# Mutating a minibinder against bacterioferritin

A tryptophan stands out at this site on bacterioferritin, a bacterial iron-storage protein. Its broad indole ring sits on a helix among nonpolar side chains, with loops and charged residues nearby.

The structures and binding outcomes described here are all computational predictions, not measurements made in a laboratory.

Target sequence: MSNENKKVVNLLNEIIEMEISGVVRYLHYALMIKGPNRIPIVKWFHEQANEGYQHASTIGEKITALGGHPSLKVSPVPETKTHKVLDILKESLDFEQKALAKYKEVLKHCADDVALEELIRSMIRLETEHIEEVVKMLDTNI

Starting binder, 68 residues: RKYTEEQLKEYKKDLKEAKKDLKEYEKELKKDPDDEDLKEIVEGIKSDIKFLKRLIKYVEEKLKRQNQ

A model of the two together, with the target as the first chain:
């Protein structure tokens, strides 16, 4: 495997480790929601976890297509000390912004592999849309 | 991520229930204003209402774009 492909595989493995940690994170967020109105909020967070799983699967398939070995590691998830959904969303936004930055880093290393570049750009679009959704729920300017 | 009209209807129903719950818990808090558990519940419901209102607004805008 070329040195450039080794670099890309290493970055994609950091991404899969982050995506899997996001599955853990969003499942935990769902479990932290308290109160009589939790059910729709819990469902919404489960959907975020499911999306993270799908992203990890997509990235993992690309790692193997490049001849790499997909990582079994999971990036650390800090403890959540609140049961309030808007506070939890602030933690979520910080994580999603870090994930977007990692995808942008991979984009710098796509070279002439147009198919890889298209995949990474599509993931950047999806992460950006998710960040925009969360920002609108927090009523926060970017 | 795609949303459906059925989801929007359910979110609106959930918001209505949360507003109803807020009124009931605020009544209980007036009877015992130093109850820290009731304060926490009321603040939680207010937070949930903000989330649901913003989710509904986002979903309404998303469904408009999906229909264009």
């Amino acid at each position: 495997m070329s040195n450039e492909n080794k670099k890309v595989v290493n970055l994609l493995n950091e991404i899969i480790e982050m995506e899997i940690s996001g599955v853990v994170r969003y499942l935990h967020y769902a479990l932290m929601i308290k109160g009589p109105n939790r059910i729709p909020i819990v469902k919404w967070f489960h959907e975020q976890a499911n999306e993270g799983y799908q992203h990890a699967s997509t990235i993992g398939e690309k790692i193997t297509a490049l001849g790499g070995h997909p990582s079994l590691k999971v990036s650390p998830v800090p403890e959540t000390k609140t049961h309030k959904v808007l506070d939890i969303l602030k933690e979520s936004l910080d994580f999603e912004q870090k994930a977007l930055a990692k995808y942008k880093e991979v984009l710098k290393h796509c070279a002439d592999d147009v198919a890889l570049e298209e995949l990474i750009r599509s993931m950047i679009r999806l992460e950006t849309e998710h960040i925009e959704e969360v920002v609108k729920m927090l009523d926060t300017n970017i | 991520r795609k949303y459906t009209e059925e989801q929007l209807k359910e979110y609106k129903k959930d918001l209505k229930e949360a507003k109803k719950d807020l009124k009931e818990y605020e009544k209980e808090l007036k009877k015992d204003p130093d109850d820290e558990d009731l304060k926490e519940i009321v603040e939680g419901i207010k937070s949930d209402i903000k989330f649901l209102k913003r989710l509904i607004k986002y979903v309404e805008e998303k469904l408009k774009r999906q229909n264009q």

The tryptophan is target W44. At the start, the binder's second helix places F51 and L55 against it, while the first helix runs past target P36, N37 and P40. From the binder's N-terminal loop, Y3 hydrogen-bonds to target W44 and E133, and R1 pairs with target E51. Each round mutates the parent sequence, meaning the best design so far, and is judged against it.

## Round 1: Y58->Q

Y58->Q is disfavored by the calculation. In the parent sequence, this helix 2 tyrosine lies against target E133 and K136, where its ring can cover the carbon portions of both charged side chains. Glutamine offers less flat surface, which may be the cost, but the variant cannot be placed reliably on the target. Y58 stays.

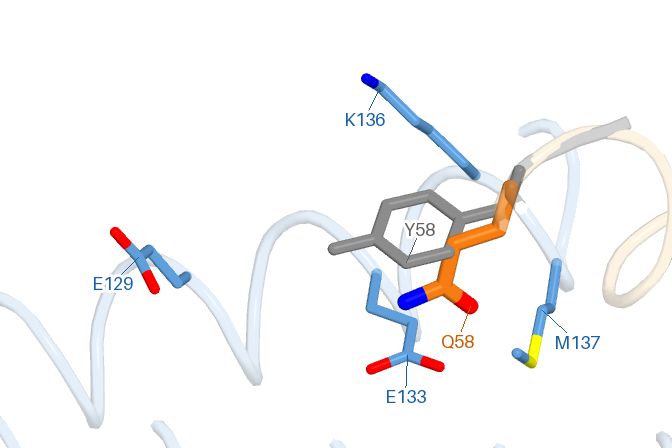
Y58->Q laid onto the parent's pose, with the old side chain gray, the new one orange, and target E129, E133, K136 and M137 blue. Here and below, any dashes link polar atoms that lie close in one sampled model; the text follows the consensus of the predictions, so the two can differ.

## Round 2: F51->M

F51->M is predicted to be damaging. From helix 2, F51 reaches a hydrophobic patch formed by target I41, W44, V85, L89 and M137. Methionine is also nonpolar, but narrower and more flexible, and it yields no dependable model of the complex. The patch probably needs the ring's shape as well as its hydrophobicity, and F51 is retained.

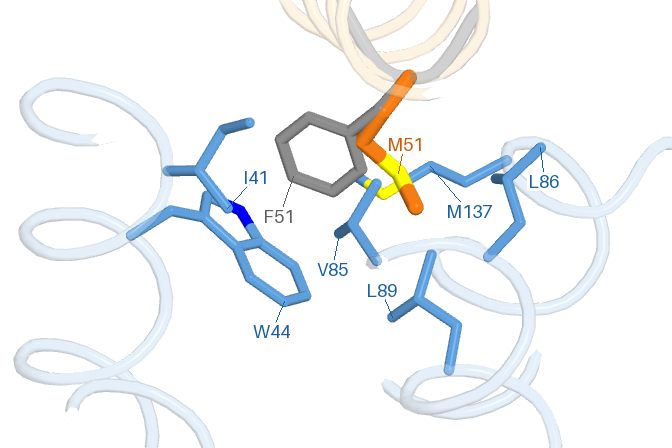
F51->M overlaid on the parent's pose, among target I41, W44, V85, L89 and M137.

## Round 3: K50->Y + F51->V

The calculation disfavors K50->Y + F51->V, and both are dropped. Binder K50 normally rests on target L86, next to the patch that F51 fills. The variant's binding arrangement is uncertain. Valine may be too short to replace the ring, in line with the methionine result, but this round cannot separate the two mutations.

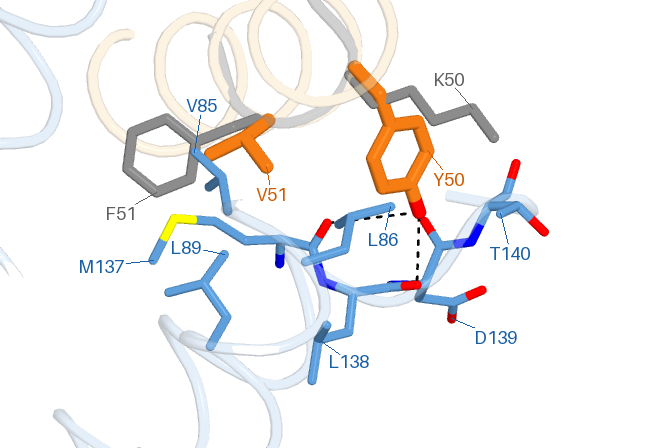
K50->Y + F51->V near target V85, L86, L89 and M137.

## Round 4: D21->N

D21->N is strongly favored by the calculation and enters the parent sequence. At this helix 1 position, both side chains touch target P36 and hydrogen-bond to target N37. Elsewhere, binder Y3 gains packing against target E133, and binder D48 against target N37.

Asparagine keeps the shape of aspartate while removing its charge and adding a hydrogen-bond donor. A neutral amide may be easier to bury against this loop, although the unchanged local contacts do not explain so large a gain.

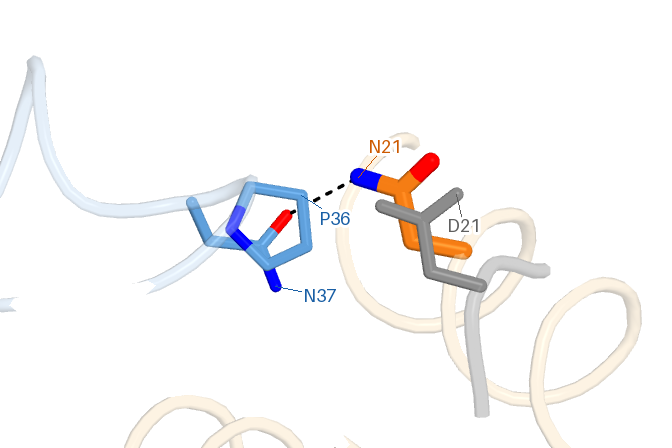
D21->N beside target P36 and N37.

## Round 5: D14->V

D14->V is predicted to be damaging and is not kept. Either side chain reaches from helix 1 to target P40, but the variant loses the contact between binder D48 and target N37. Valine might seem a natural partner for proline. Its branching close to the backbone, however, may shift how the helix sits.

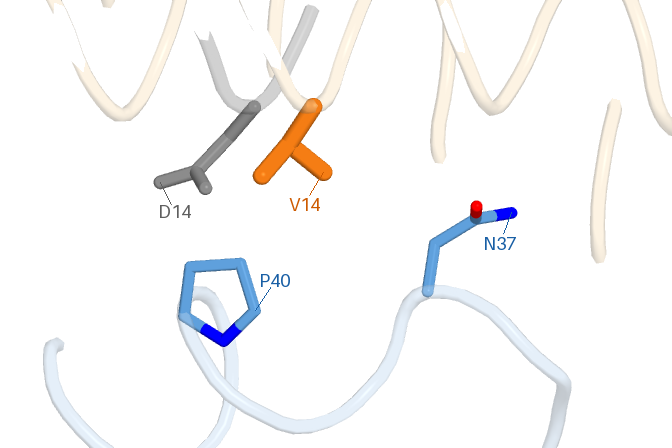
D14->V with target N37 and P40.

## Round 6: R1->S

The calculation strongly disfavors R1->S, so arginine remains. Binder R1 lies against target E51 and forms a salt bridge with it. Serine has neither the reach nor the charge to do this, and the variant has no trustworthy placement. The ion pair may help anchor the terminal loop.

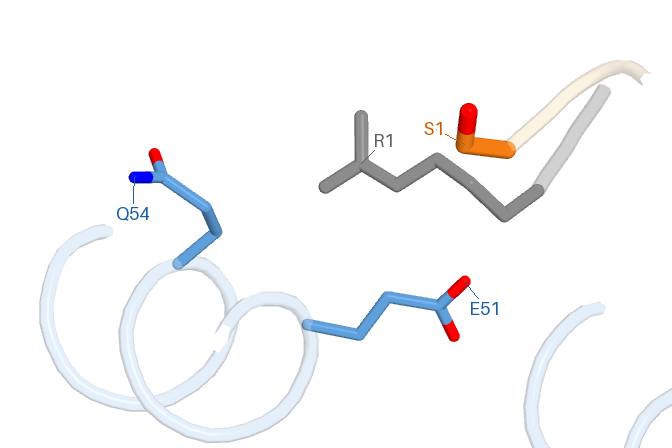
R1->S superimposed on the parent's pose, near target E51 and Q54.

## Round 7: R1->N + I45->S

R1->N + I45->S is predicted to be highly damaging and is discarded. It removes both the positive partner of target E51 and the helix 2 isoleucine that rests on target P36. The new contacts cannot be modelled with confidence. Losing arginine could be enough, as round 6 suggests, so the cost of I45->S remains unknown.

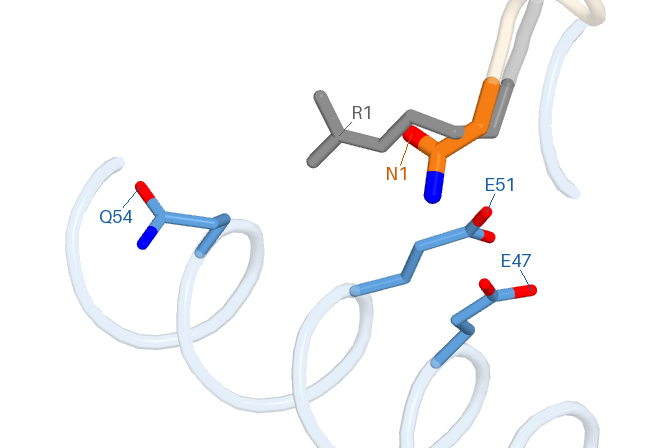
R1->N laid onto the parent's pose, with target E47, E51 and Q54.

## Round 8: S47->M

S47->M is strongly disfavored by the calculation and is left behind. The serine on helix 2 only grazes target K84, V85 and L86. Methionine settles against L86, and binder L52 gains contact with target P40. However, binder Y3 loses its packing with target E133, as does binder N21 with target P36. The local gain may come at the price of a poorer fit elsewhere.

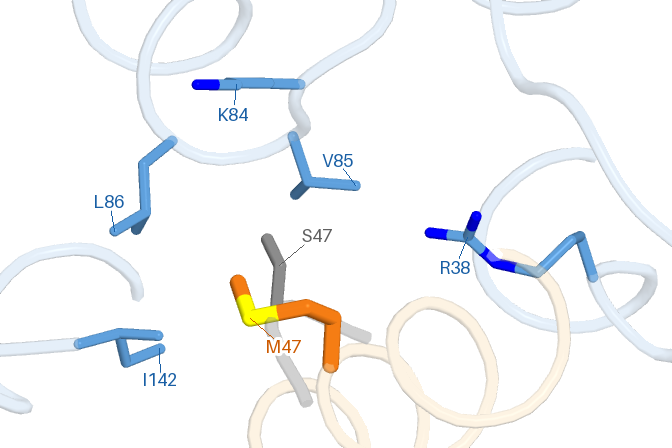
S47->M near target R38, K84, V85, L86 and I142.

## Round 9: D48->M

D48->M is predicted to be severely damaging, and aspartate stays. On helix 2, D48 touches target N37 and I41. Methionine keeps both and adds target R38, while the binder's own I41 and L52 reach target P36 and P40, respectively. Binder N21, though, loses contact with P36. The longer side chain may disturb the fit along this loop, or a negative charge may be useful near R38.

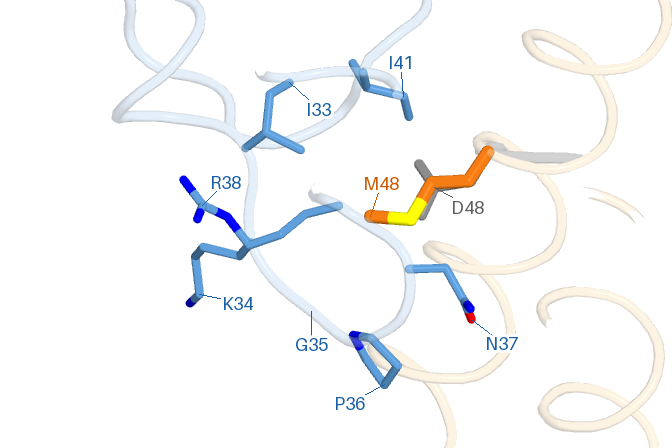
D48->M with target P36, N37, R38 and I41.

## Round 10: R1->S + L55->T

The calculation strongly disfavors R1->S + L55->T, and neither is adopted. Besides removing the charge that pairs with target E51, it puts a small polar residue where helix 2 leucine covers target W44 and M137. No reliable complex emerges. Since R1->S alone is already very costly, this round cannot establish what L55 contributes.

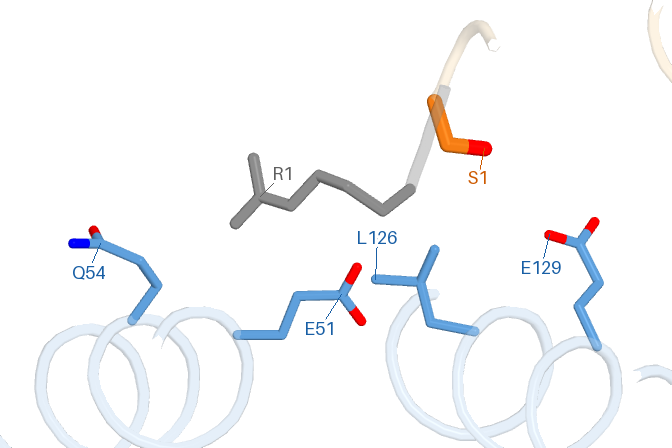
R1->S overlaid on the parent's pose, with target E51, Q54, L126 and E129.

## Round 11: Q7->K

Q7->K is predicted to be highly damaging, so Q7 is retained. This helix 1 glutamine makes only glancing contact with target E47. Lysine might be expected to attract that glutamate, yet the variant's position on the target becomes uncertain. The contacts do not explain this result.

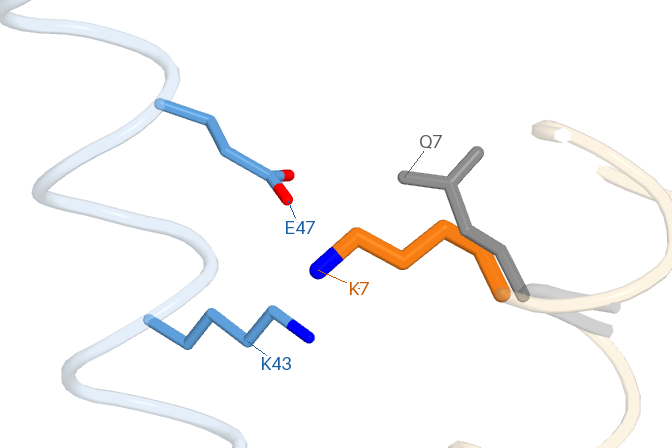
Q7->K superimposed on the parent's pose, beside target K43 and E47.

## Round 12: R54->N

R54->N is predicted to be advantageous and joins D21->N in the parent sequence. Both arginine and asparagine lean from helix 2 onto target M137 and hydrogen-bond to its backbone, so the contacts give no direct explanation. A shorter side chain may sacrifice less freedom in making that bond, and removing a positive charge near target K136 may also help.

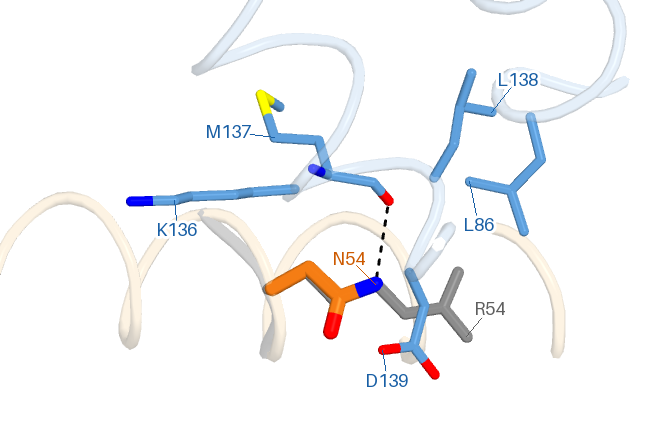
R54->N among target L86, K136, M137, L138 and D139.

## Round 13: Y58->R

Y58->R is disfavored by the calculation and is set aside. Arginine still lies against target E133 and K136, but brings its positive charge close to that lysine. Binder Y3 also loses its hydrogen bonds to target W44 and E133, along with its packing on E133. Taken with Y58->Q, this suggests that an uncharged aromatic ring suits the position better than a flexible polar chain.

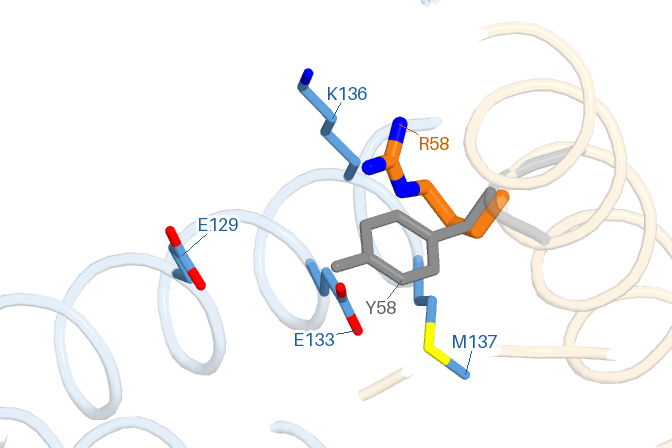
Y58->R with target E129, E133, K136 and M137.

## Round 14: D14->S + D48->M

The calculation strongly disfavors D14->S + D48->M, leaving the parent sequence unchanged. Serine keeps the contact with target P40, and methionine adds target G35 and R38 to N37 and I41. Binder Y11, F51 and L52 gain contacts with target P40, F45 and I41, respectively, but binder E61 loses its salt bridge to target K136. Given round 9, D48->M may account for the outcome despite the broader packing.

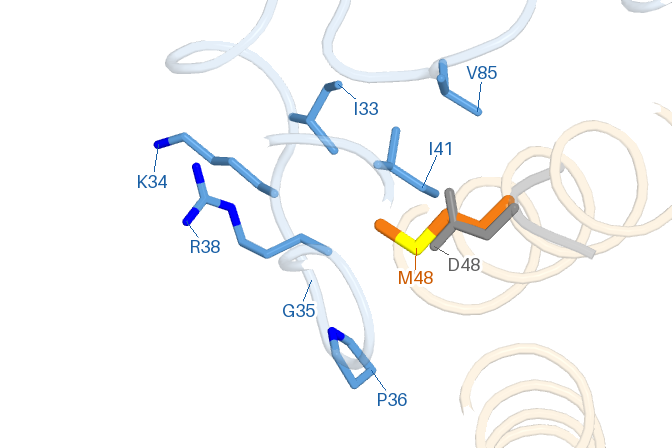
D48->M near target G35, P36, R38, I41 and V85.

## Round 15: K50->L

K50->L is predicted to be tolerated, with essentially no change, and is not carried forward. Leucine preserves the contact with target L86 and extends to target T140 and I142. Binder K53 and N54 also reach I142, and N54 hydrogen-bonds to the backbone of target D139. The contacts do not reveal why these additions bring no net benefit.

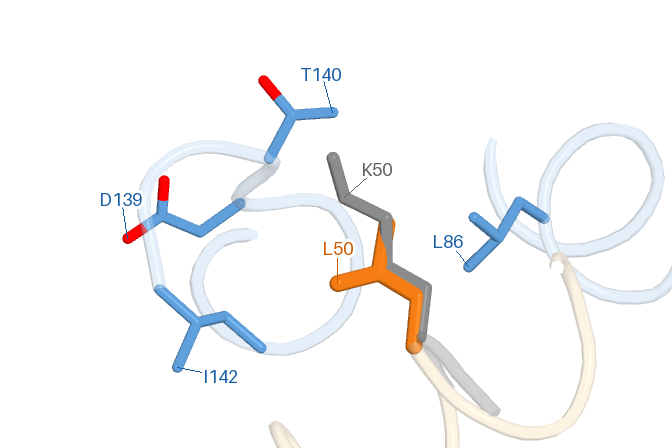
K50->L beside target L86, D139, T140 and I142.

## Round 16: E40->D + S47->H

The calculation favors E40->D + S47->H, and both helix 2 mutations enter the parent sequence. Binder E40 has no consistent partner on the target, whereas D40 forms a salt bridge with target K84. H47 replaces the serine's marginal contact by lying against target K84 and L86 and hydrogen-bonding to the L86 backbone. Binder E43 also meets K84, and binder N54 gains a hydrogen bond to the backbone of target D139.

Histidine's polar ring may suit this edge of the site in a way that methionine does not. Neither mutation is tested alone, however, so the credit belongs to the pair.

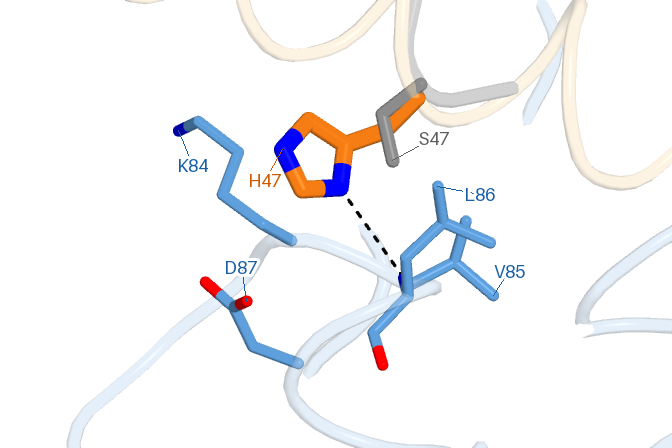
S47->H with target K84, V85, L86 and D87.

## Round 17: K62->Q

K62->Q is predicted to be neutral, and the parent sequence keeps its lysine. Neither side chain makes lasting contact with the target from this position late in helix 2, which probably explains why the exchange matters little.

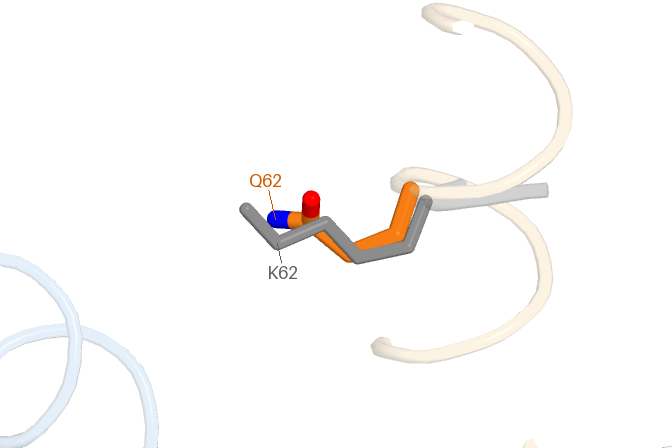
K62->Q, with no target residue close enough to be drawn.

## The resulting design: D21->N + E40->D + S47->H + R54->N

The best design is the one from round 16. The calculation strongly favors it over the start and models its interface with confidence.

Final sequence: RKYTEEQLKEYKKDLKEAKKNLKEYEKELKKDPDDEDLKDIVEGIKHDIKFLKNLIKYVEEKLKRQNQ

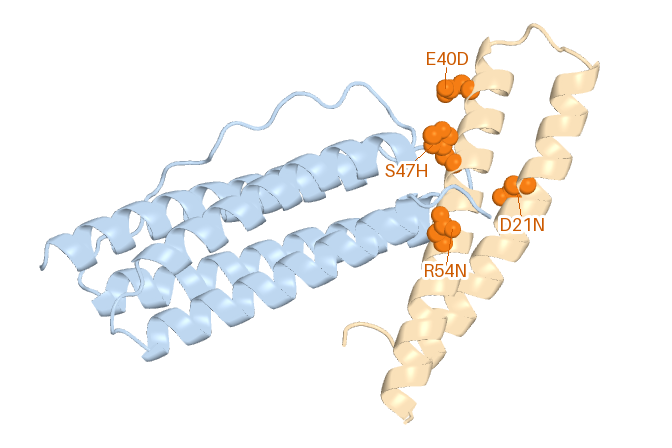
The whole final complex, with the target pale blue, the binder pale orange and the side chains that differ from the start as orange spheres.

## What this target wants from a binder

At the center, the predictions favor an aromatic ring at binder position 51, filling the hydrophobic patch around target W44, and tyrosine at 58 against target E133 and K136. Binder Y3 and L55 also contact W44, although no round isolates them. At the N-terminal end, the predictions favor keeping arginine at 1 opposite target E51 and, for unclear reasons, glutamine over lysine at 7.

Around the center, short neutral amides are preferred: binder N21 against target P36 and N37, and binder N54 along the backbone of target M137 and D139. Binder D40 and H47 are favored together beside target K84 and L86. Binder position 50 tolerates leucine, and 62 tolerates glutamine.

The predictions argue against methionine at binder position 47 or 48, valine at 14, and arginine at 58 next to target K136. Methionine at 47 or 48 adds contacts and is still strongly disfavored, so extra hydrophobic packing has to be weighed against what it displaces elsewhere in the interface.